# Nanobody recognition of a DUF6455 domain-containing protein

The target was a DUF6455 domain-containing protein from Hoeflea, or possibly one domain of it.

Target sequence: MSVLNIFSRLTNRADLMDDMMDKLGVSEEMHQMPDHAGVLRRAANRCLSCEKPDSCQQWLNTEISPSEAPYFCKNHDLFERVIEKINAKSPAA

Starting nanobody, numbered sequentially along the chain: EVQVVESGGGLVQPGGSLRLSCAASGFTFDFSTRAMAWYRQAPGNQHERVAIITKNGNTYYPDSVKGRFTISRDNAKNTGYLQMNSLKSEDTAVYYCARSLLSFILDSDFTYWGQGTQVTVSS

Predicted structure:
Amino acid sequence: MSVLNIFSRLTNRADLMDDMMDKLGVSEEMHQMPDHAGVLRRAANRCLSCEKPDSCQQWLNTEISPSEAPYFCKNHDLFERVIEKINAKSPAA
Amino acid sequence: EVQVVESGGGLVQPGGSLRLSCAASGFTFDFSTRAMAWYRQAPGNQHERVAIITKNGNTYYPDSVKGRFTISRDNAKNTGYLQMNSLKSEDTAVYYCARSLLSFILDSDFTYWGQGTQVTVSS
Repeated sequence: MSVLNIFSRLTNRADLMDDMMDKLGVSEEMHQMPDHAGVLRRAANRCLSCEKPDSCQQWLNTEISPSEAPYFCKNHDLFERVIEKINAKSPAA
Repeated sequence: EVQVVESGGGLVQPGGSLRLSCAASGFTFDFSTRAMAWYRQAPGNQHERVAIITKNGNTYYPDSVKGRFTISRDNAKNTGYLQMNSLKSEDTAVYYCARSLLSFILDSDFTYWGQGTQVTVSS
């Protein structure tokens, strides 16, 4: 595996992850939480090891306003916890 | 060789403004649409990220500077900026620009740092 292939894979997976965070509405919280650098690095590493980048891209292309992360995503539990944290900060009452 | 160079620092009175610049050079590829951030470090403190702009153009600021600092970039010039308004003594620090090969900032292998520019807010 060439060094260029590794860089291309990482940049593609980082772009998919950034798009996922935007679509789920978690991007602001993930960039501002106290350990944001570590959280983002670990999440990016999960995306780098992911076997389903095509499913991720298809989900991103078809979902308009998802209320939860896709089941197949290795970051599913992370994103759900962040969504719960955001919801707790801004309850309807 | 890749270089990131900050400029625009200086001495300013409280309530004043400064605009920092972050020029990148020596690249054989285009950084213009990747992530960029500004950090600061005062003596005895850890680095604090004061602004980030992501590949998608989203910007984020900590509460300590929100409403006073604005990050921007001019992709045609491969240059980023930090507009700092309503400066306070606690903003005194060395300010560092970070440029990333990725769509957001990771802390090491894909990030280039400048040498820093001193900002001093004093009467």

All structures and binding outcomes described here were computed, and none was measured in an assay.

## Aromatic contacts of CDR2 and CDR3

Round 1 changed the binder's F to W at positions 104 and 110, both in CDR3. F104 had rested against target A14, M17 and A44, and F110 against target F7 and L10. As a result of the pair, predicted affinity was lost. No reliable pose emerged, so crowding by the larger rings was only a possible explanation.

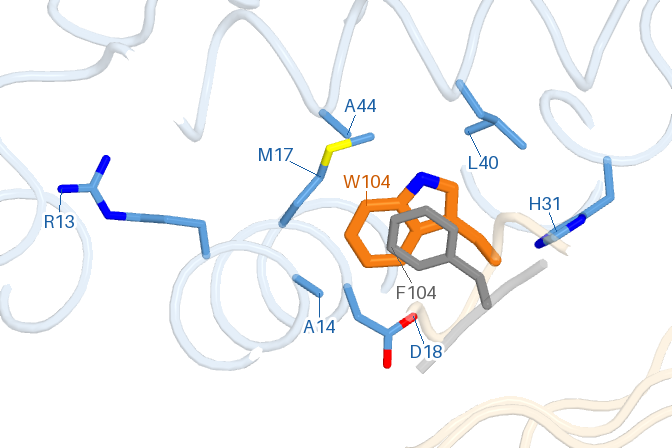
F to W at position 104 near target A14, M17 and A44, with the old side chain gray, the new one orange and target residues blue. Only one of the repeated predictions is pictured each time, with dashes for its possible hydrogen bonds; the text follows the consensus of the predictions, so the two can differ.

Round 2 changed Y to F at position 60 in CDR2 and L to G at position 102 in CDR3. Y60 had lain along target S27, E28, H31 and Q32, while L102 had met target L10 and T11. The variant was predicted to bind far less strongly and could not be placed with confidence. Glycine may have removed useful packing and loosened the loop, but neither change was tested alone.

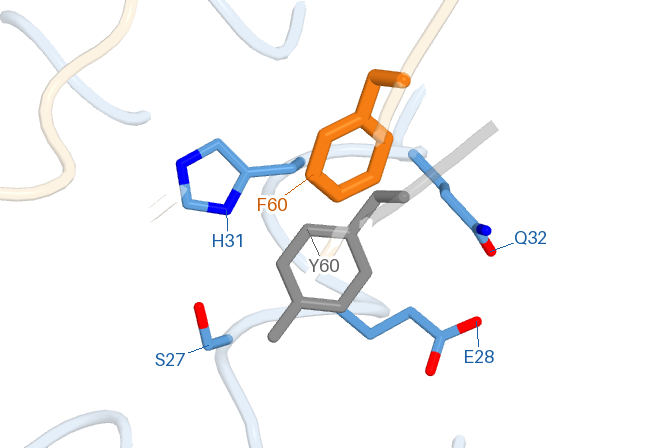
Y to F at position 60, beside target S27, E28, H31 and Q32.

Round 3 changed Y to R at position 60, facing that same target stretch, and L to Q at position 106, where CDR3 had grazed target L40 and R41. Per the model, the pair probably lowered affinity. The binding geometry was uncertain, though both sites may have preferred less polar side chains.

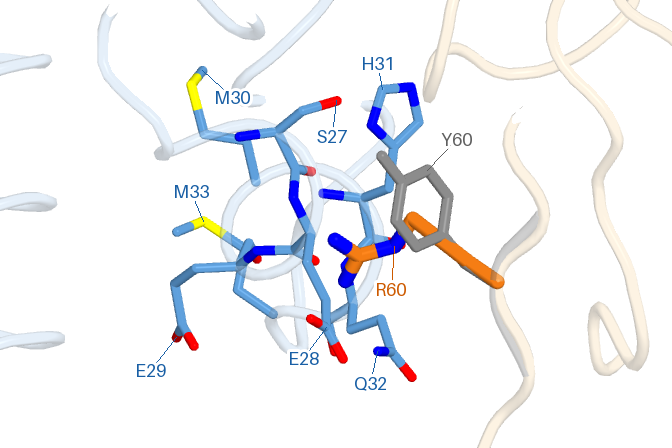
Y to R at position 60, laid onto the earlier pose beside target S27 through M33.

Round 4 changed F to N at position 110, replacing the ring that touched target F7 and L10. What this produced in the prediction was essentially unaltered binding, and the change was not kept. N110 found no stable partner and the binder shifted on the target, which perhaps compensated for the missing ring.

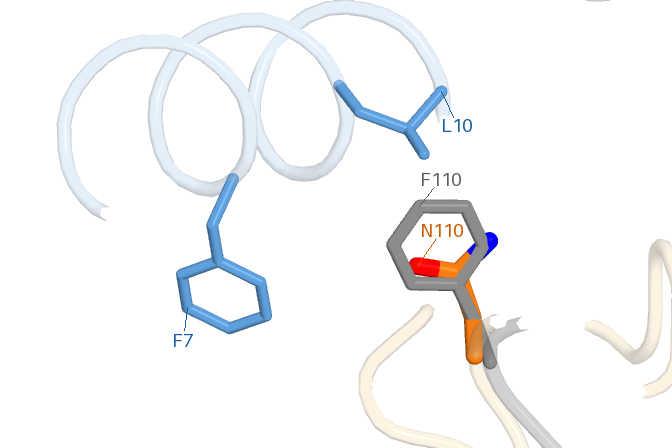
F to N at position 110, with target F7 and L10.

## The aspartate cluster and neighboring helical surfaces

Round 5 changed N to L at position 56 in CDR2, where the asparagine had hydrogen-bonded to target D18, D19 and D22. Introducing leucine decreased the computed affinity. No dependable pose was found, but a side chain unable to donate hydrogen bonds was probably a poor partner for clustered carboxylates.

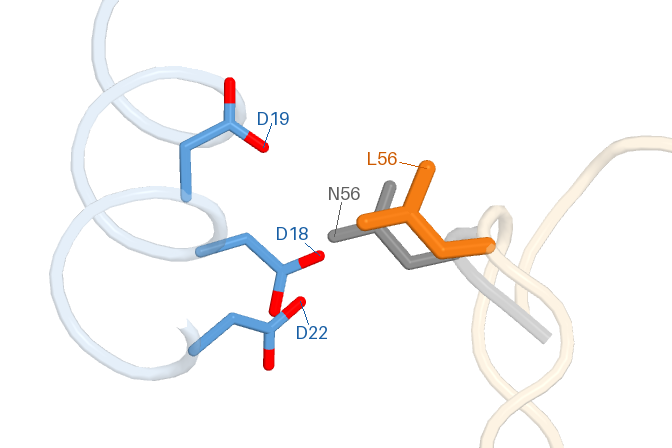
N to L at position 56, laid onto the earlier pose near target D18, D19 and D22.

Round 6 changed Y to F at position 60 and L to V at position 106. The tyrosine had covered target S27, E28, H31 and Q32, and the leucine had only brushed target L40 and R41. The variant was a better predicted binder than the starting design and became the current lead. F60 kept its contacts except with Q32, V106 settled against L40 and R41, and binder F104 now also reached target D18 and M21. The shorter valine may have let CDR3 sit closer, although this round did not separate the changes.

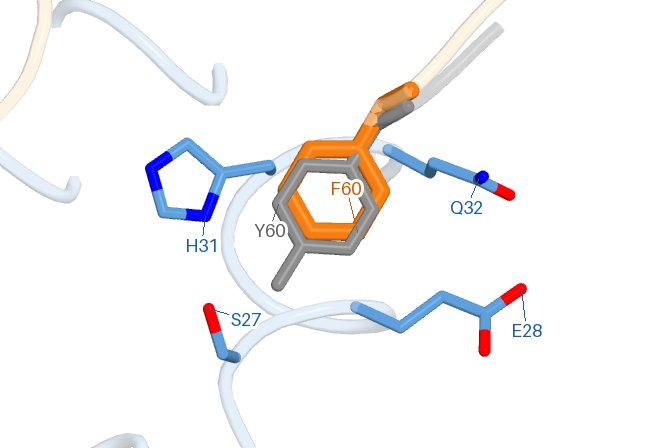
Y to F at position 60, with target S27, E28, H31 and Q32.

Round 7 changed F to N at position 60 and L to E at position 102. F60 had touched target S27, E28 and H31, and L102 target L10, T11 and A14. As a result, much predicted affinity was lost, and no clear pose remained. Plausibly, asparagine could not replace the ring's broad surface, or glutamate was costly to bury against a largely nonpolar patch.

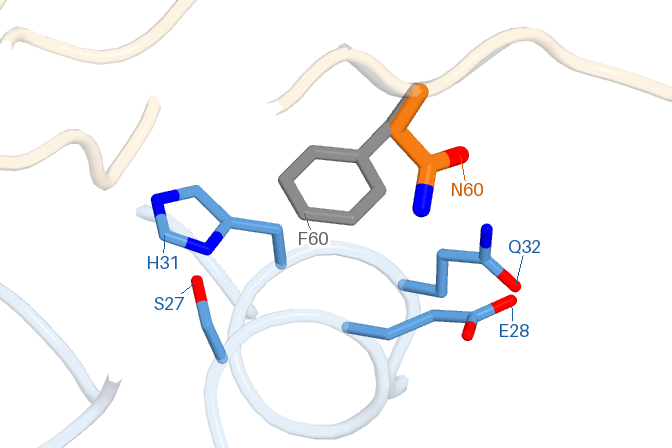
F to N at position 60, laid onto the earlier pose beside target S27, E28, H31 and Q32.

Round 8 changed F to I at position 104, whose ring had nestled among target A14, M17, D18, M21, L40 and A44. In the model, this variant probably bound less strongly. Of those partners I104 kept only M17 and D18, while adding a backbone hydrogen bond to target H31. Hydrophobicity alone seemed insufficient, as the pocket apparently suited the reach and shape of phenylalanine.

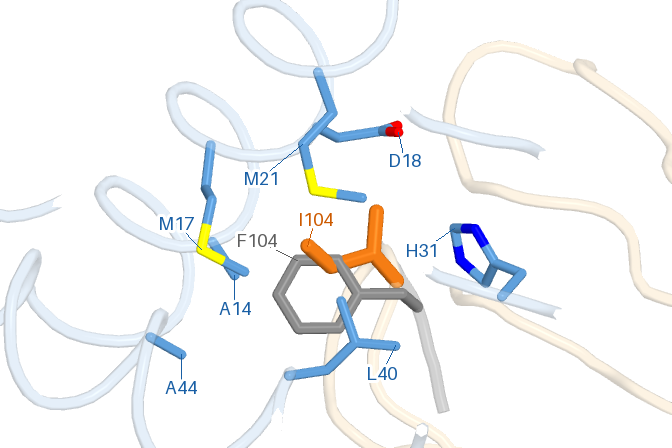
F to I at position 104, among target A14, M17, D18, M21, H31, L40 and A44.

## CDR1 and the target's N-terminal helix

Round 9 changed F to L at position 31, a CDR1 site with no persistent target contact. Per the model, this probably boosted affinity, and the variant became the current lead. L31 likewise made no lasting contact. Elsewhere, binder K55 lost a salt bridge to target D19, binder S103 lost a hydrogen bond to the backbone of target A14, and binder D107 approached the like-charged target D35. These contacts did not explain the gain.

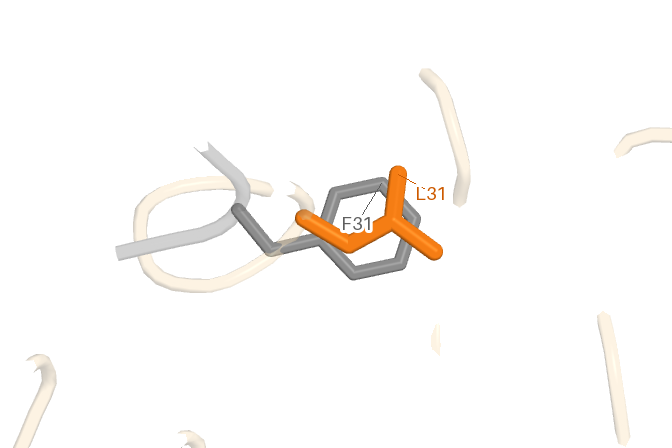
F to L at position 31, with no target residue near enough to draw.

Round 10 changed R to Y at position 34 in CDR1 and F to L at position 110. R34, originally salt-bridged to target D15, by now only skimmed target T11 and D15, while F110 still met target F7 and L10. What the pair produced was far weaker predicted binding, without a trustworthy pose. Since asparagine had been tolerated at position 110, losing an arginine near an acidic surface was a plausible but unproven cause.

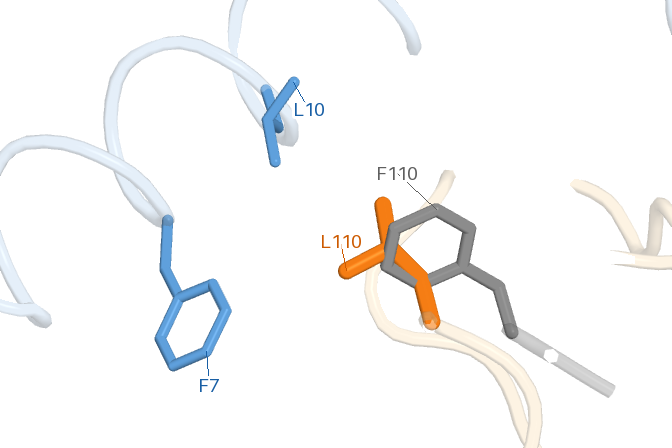
F to L at position 110, beside target F7 and L10.

## The charged patches

Round 11 changed N to F at position 56 and D to F at position 107 in CDR3. N56 had hydrogen-bonded to the target's aspartate cluster, and D107 had lain near target D35, touched target A37 and paired with target R41. Introducing both rings sharply decreased modelled affinity. No pose was convincing, but exchanging polar partners of charged residues for nonpolar bulk was a likely liability.

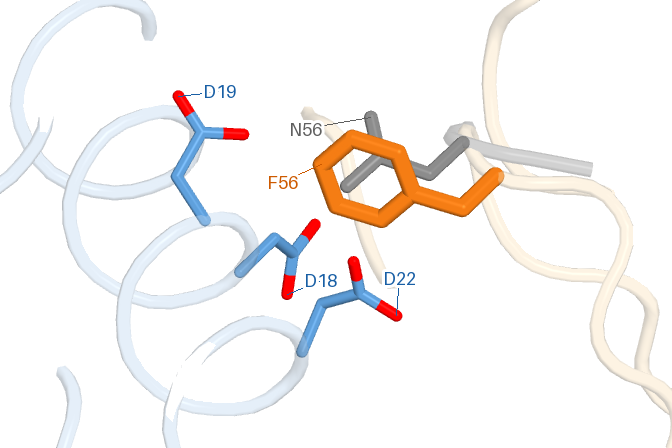
N to F at position 56, with target D18, D19 and D22.

Round 12 changed I to T at position 105, which had lightly touched target A37 and L40, and D to S at position 107, the salt-bridge partner of target R41. The variant was predicted to be about as good a binder as the current lead, which stayed in place. T105 leaned on target L40 and S107 on target R41, while other contacts rearranged. Relief of repulsion from target D35 may have offset the lost salt bridge.

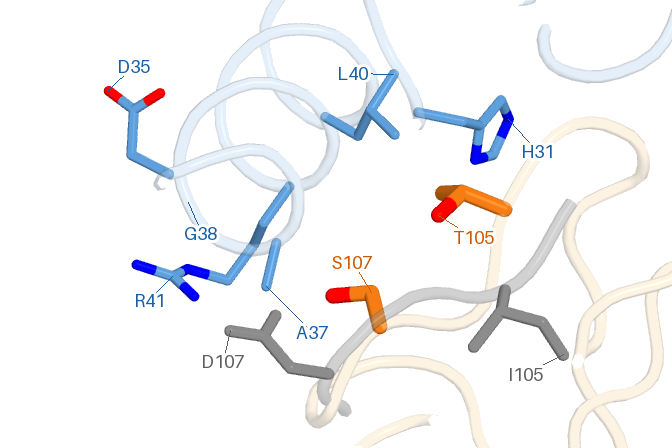
D to S at position 107 and I to T at position 105, near target D35, A37, L40 and R41.

Round 13 changed N to K at position 56 and F back to Y at position 60. N56 had hydrogen-bonded to target D18, D19 and D22, and F60 had covered target S27, E28 and H31. As a result, a great deal of predicted affinity was gained, and both changes entered the current lead. K56 formed salt bridges with the same aspartates, and Y60 kept the ring's contacts. In the binder's framework, Y39 gained packing and a hydrogen bond with target H36, while R49 traded a hydrogen bond to H36 for one to target Q32. A positive charge facing the acidic cluster was the likeliest reason, though lysine was not tested alone.

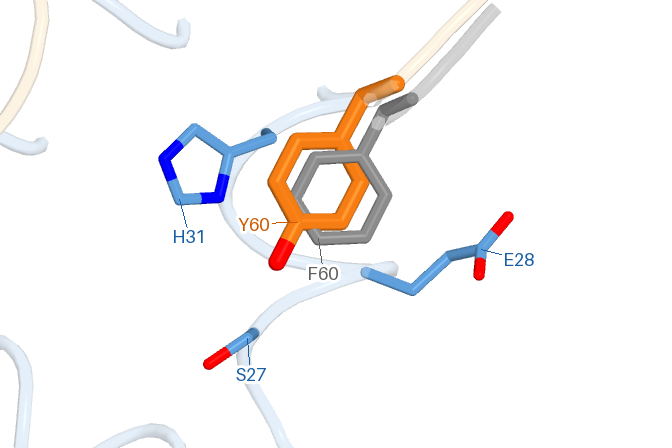
F to Y at position 60, beside target S27, E28 and H31.

Round 14 changed K to R at position 55, which had paired with target D15, and K to N at position 56, which had bridged target D18, D19 and D22. The variant was expected to bind less strongly. R55 formed salt bridges with target D15, D18 and D19, N56 hydrogen-bonded to target D18 and D22, and some framework contacts disappeared. Arginine next door apparently could not substitute for lysine at position 56.

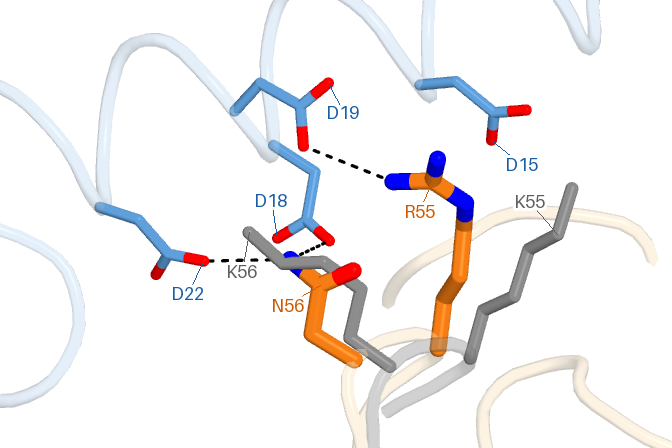
K to N at position 56 and K to R at position 55, with target D15, D18, D19 and D22.

## Nonpolar contacts around target F7 and L40

Round 15 changed R to L at position 34, then only glancing target T11, and F to I at position 110, which lay against target F7 and L10. Per the model, the pair probably lowered affinity greatly. Neither new residue held a contact, and the framework lost its links from Y39 to target H36 and its hydrogen bond from R49 to target Q32. As in round 10, the effects of the two positions could not be disentangled.

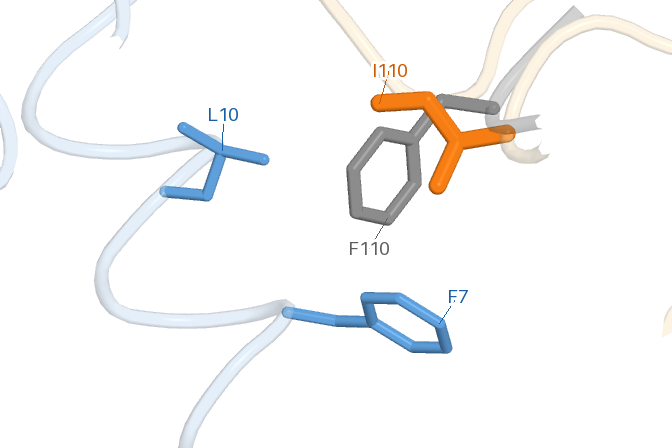
F to I at position 110, with target F7 and L10.

Round 16 changed I to Y at position 105, at the fringe of target A37 and L40. What this produced was much weaker computed binding. Y105 pressed against target L40 and R41, and other loop contacts appeared, but the same framework links to target H36 and Q32 vanished. The bulky ring may have improved local packing at the expense of the overall fit.

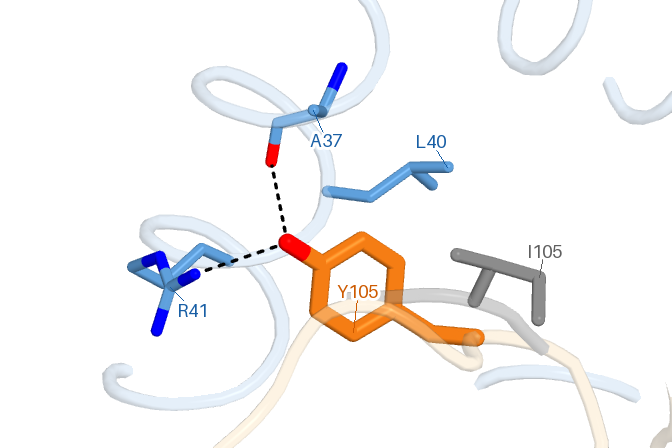
I to Y at position 105, beside target A37, L40 and R41.

Round 17 changed F to R at position 29, where CDR1 had touched target F7, and K to V at position 56, the partner of the target's aspartate cluster. Introducing the pair greatly decreased predicted affinity. The binder moved, neither new side chain engaged the target steadily, and those framework links were again lost. Removing either the aromatic contact or the salt bridges could have been responsible.

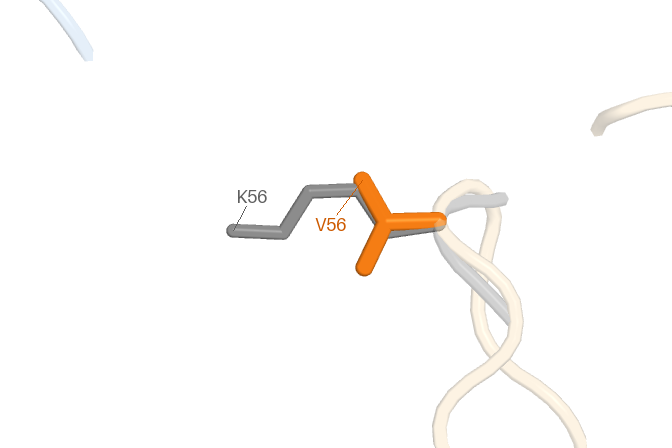
K to V at position 56, with the old binder laid onto the new pose and no target residue near enough to draw.

## CDR3 beside target R41

Round 18 changed D to R at position 107. The aspartate had sat near target D35, shared a backbone hydrogen bond with target A37 and formed a salt bridge with target R41. The variant was a far worse predicted binder than the current lead. R107 kept the A37 bond and paired with D35, but had only a backbone hydrogen bond to R41 and came close to target R42. Repulsion from these arginines probably outweighed the new salt bridge.

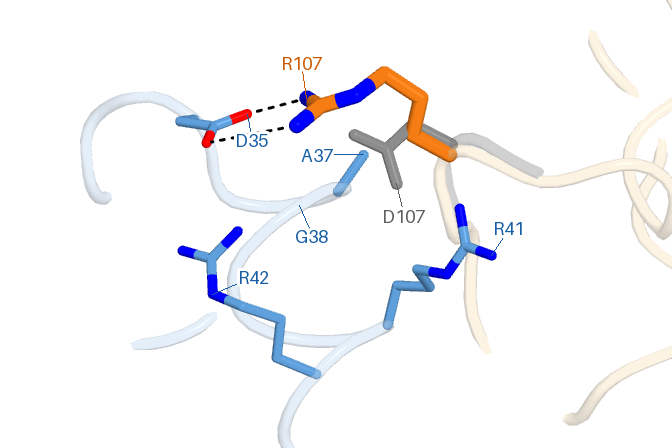
D to R at position 107, among target D35, A37, G38, R41 and R42.

Round 19 changed V back to L at position 106, where valine had fitted against target L40 and R41. As a result, much predicted affinity was lost. Leucine touched the same residues, but the framework links to target H36 and Q32 disappeared, suggesting that its extra length disturbed the binder's seating. This isolated reversal supported a role for valine in round 6.

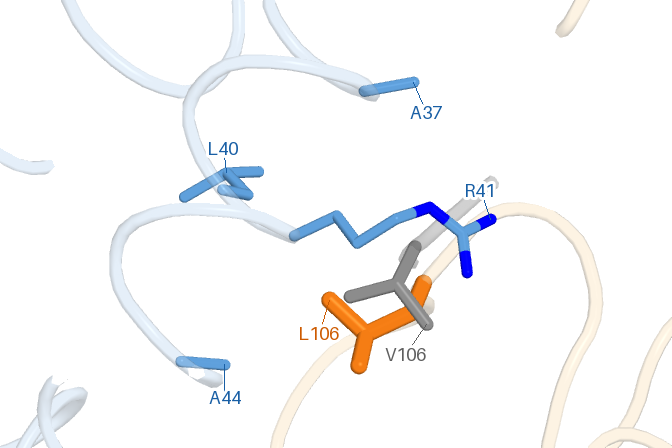
V to L at position 106, near target A37, L40, R41 and A44.

## The interface as a whole

The best design was the lead from round 13, which had a confidently modelled interface and was predicted to bind far better than the start. It carried F to L at position 31, N to K at position 56 and L to V at position 106, with position 60 restored to tyrosine.

Final sequence: EVQVVESGGGLVQPGGSLRLSCAASGFTFDLSTRAMAWYRQAPGNQHERVAIITKKGNTYYPDSVKGRFTISRDNAKNTGYLQMNSLKSEDTAVYYCARSLLSFIVDSDFTYWGQGTQVTVSS

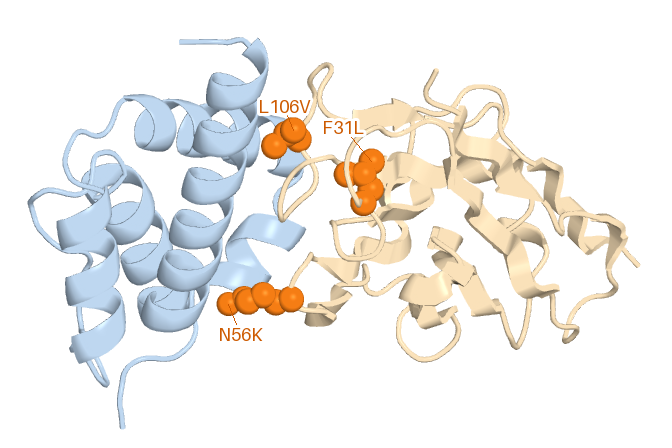
The final complex, with the target pale blue, the binder pale orange and side chains that differ from the start as orange spheres.

The predictions favored a binder that matched the target's charges locally. Binder K55 and K56 faced target D15, D18, D19 and D22, and every variant with a nonpolar residue at position 56 fared worse. Near target R41, position 107 suited aspartate and accepted serine in a paired change, but arginine was strongly disfavored.

They also favored closely fitted packing: phenylalanine at position 104 in the pocket around target M17, compact valine at 106 and, on evidence from paired changes only, leucine at 102 and an aromatic ring at 60. Leucine at 31 helped for reasons the contacts did not reveal. The changes to avoid included tyrosine at 105, leucine at 106 and joint replacement of binder R34 and F110. Several large predicted losses coincided with binder Y39 and R49 losing their hydrogen bonds to target H36 and Q32, so the predictions favored loops that fitted their own patches while leaving these framework contacts intact.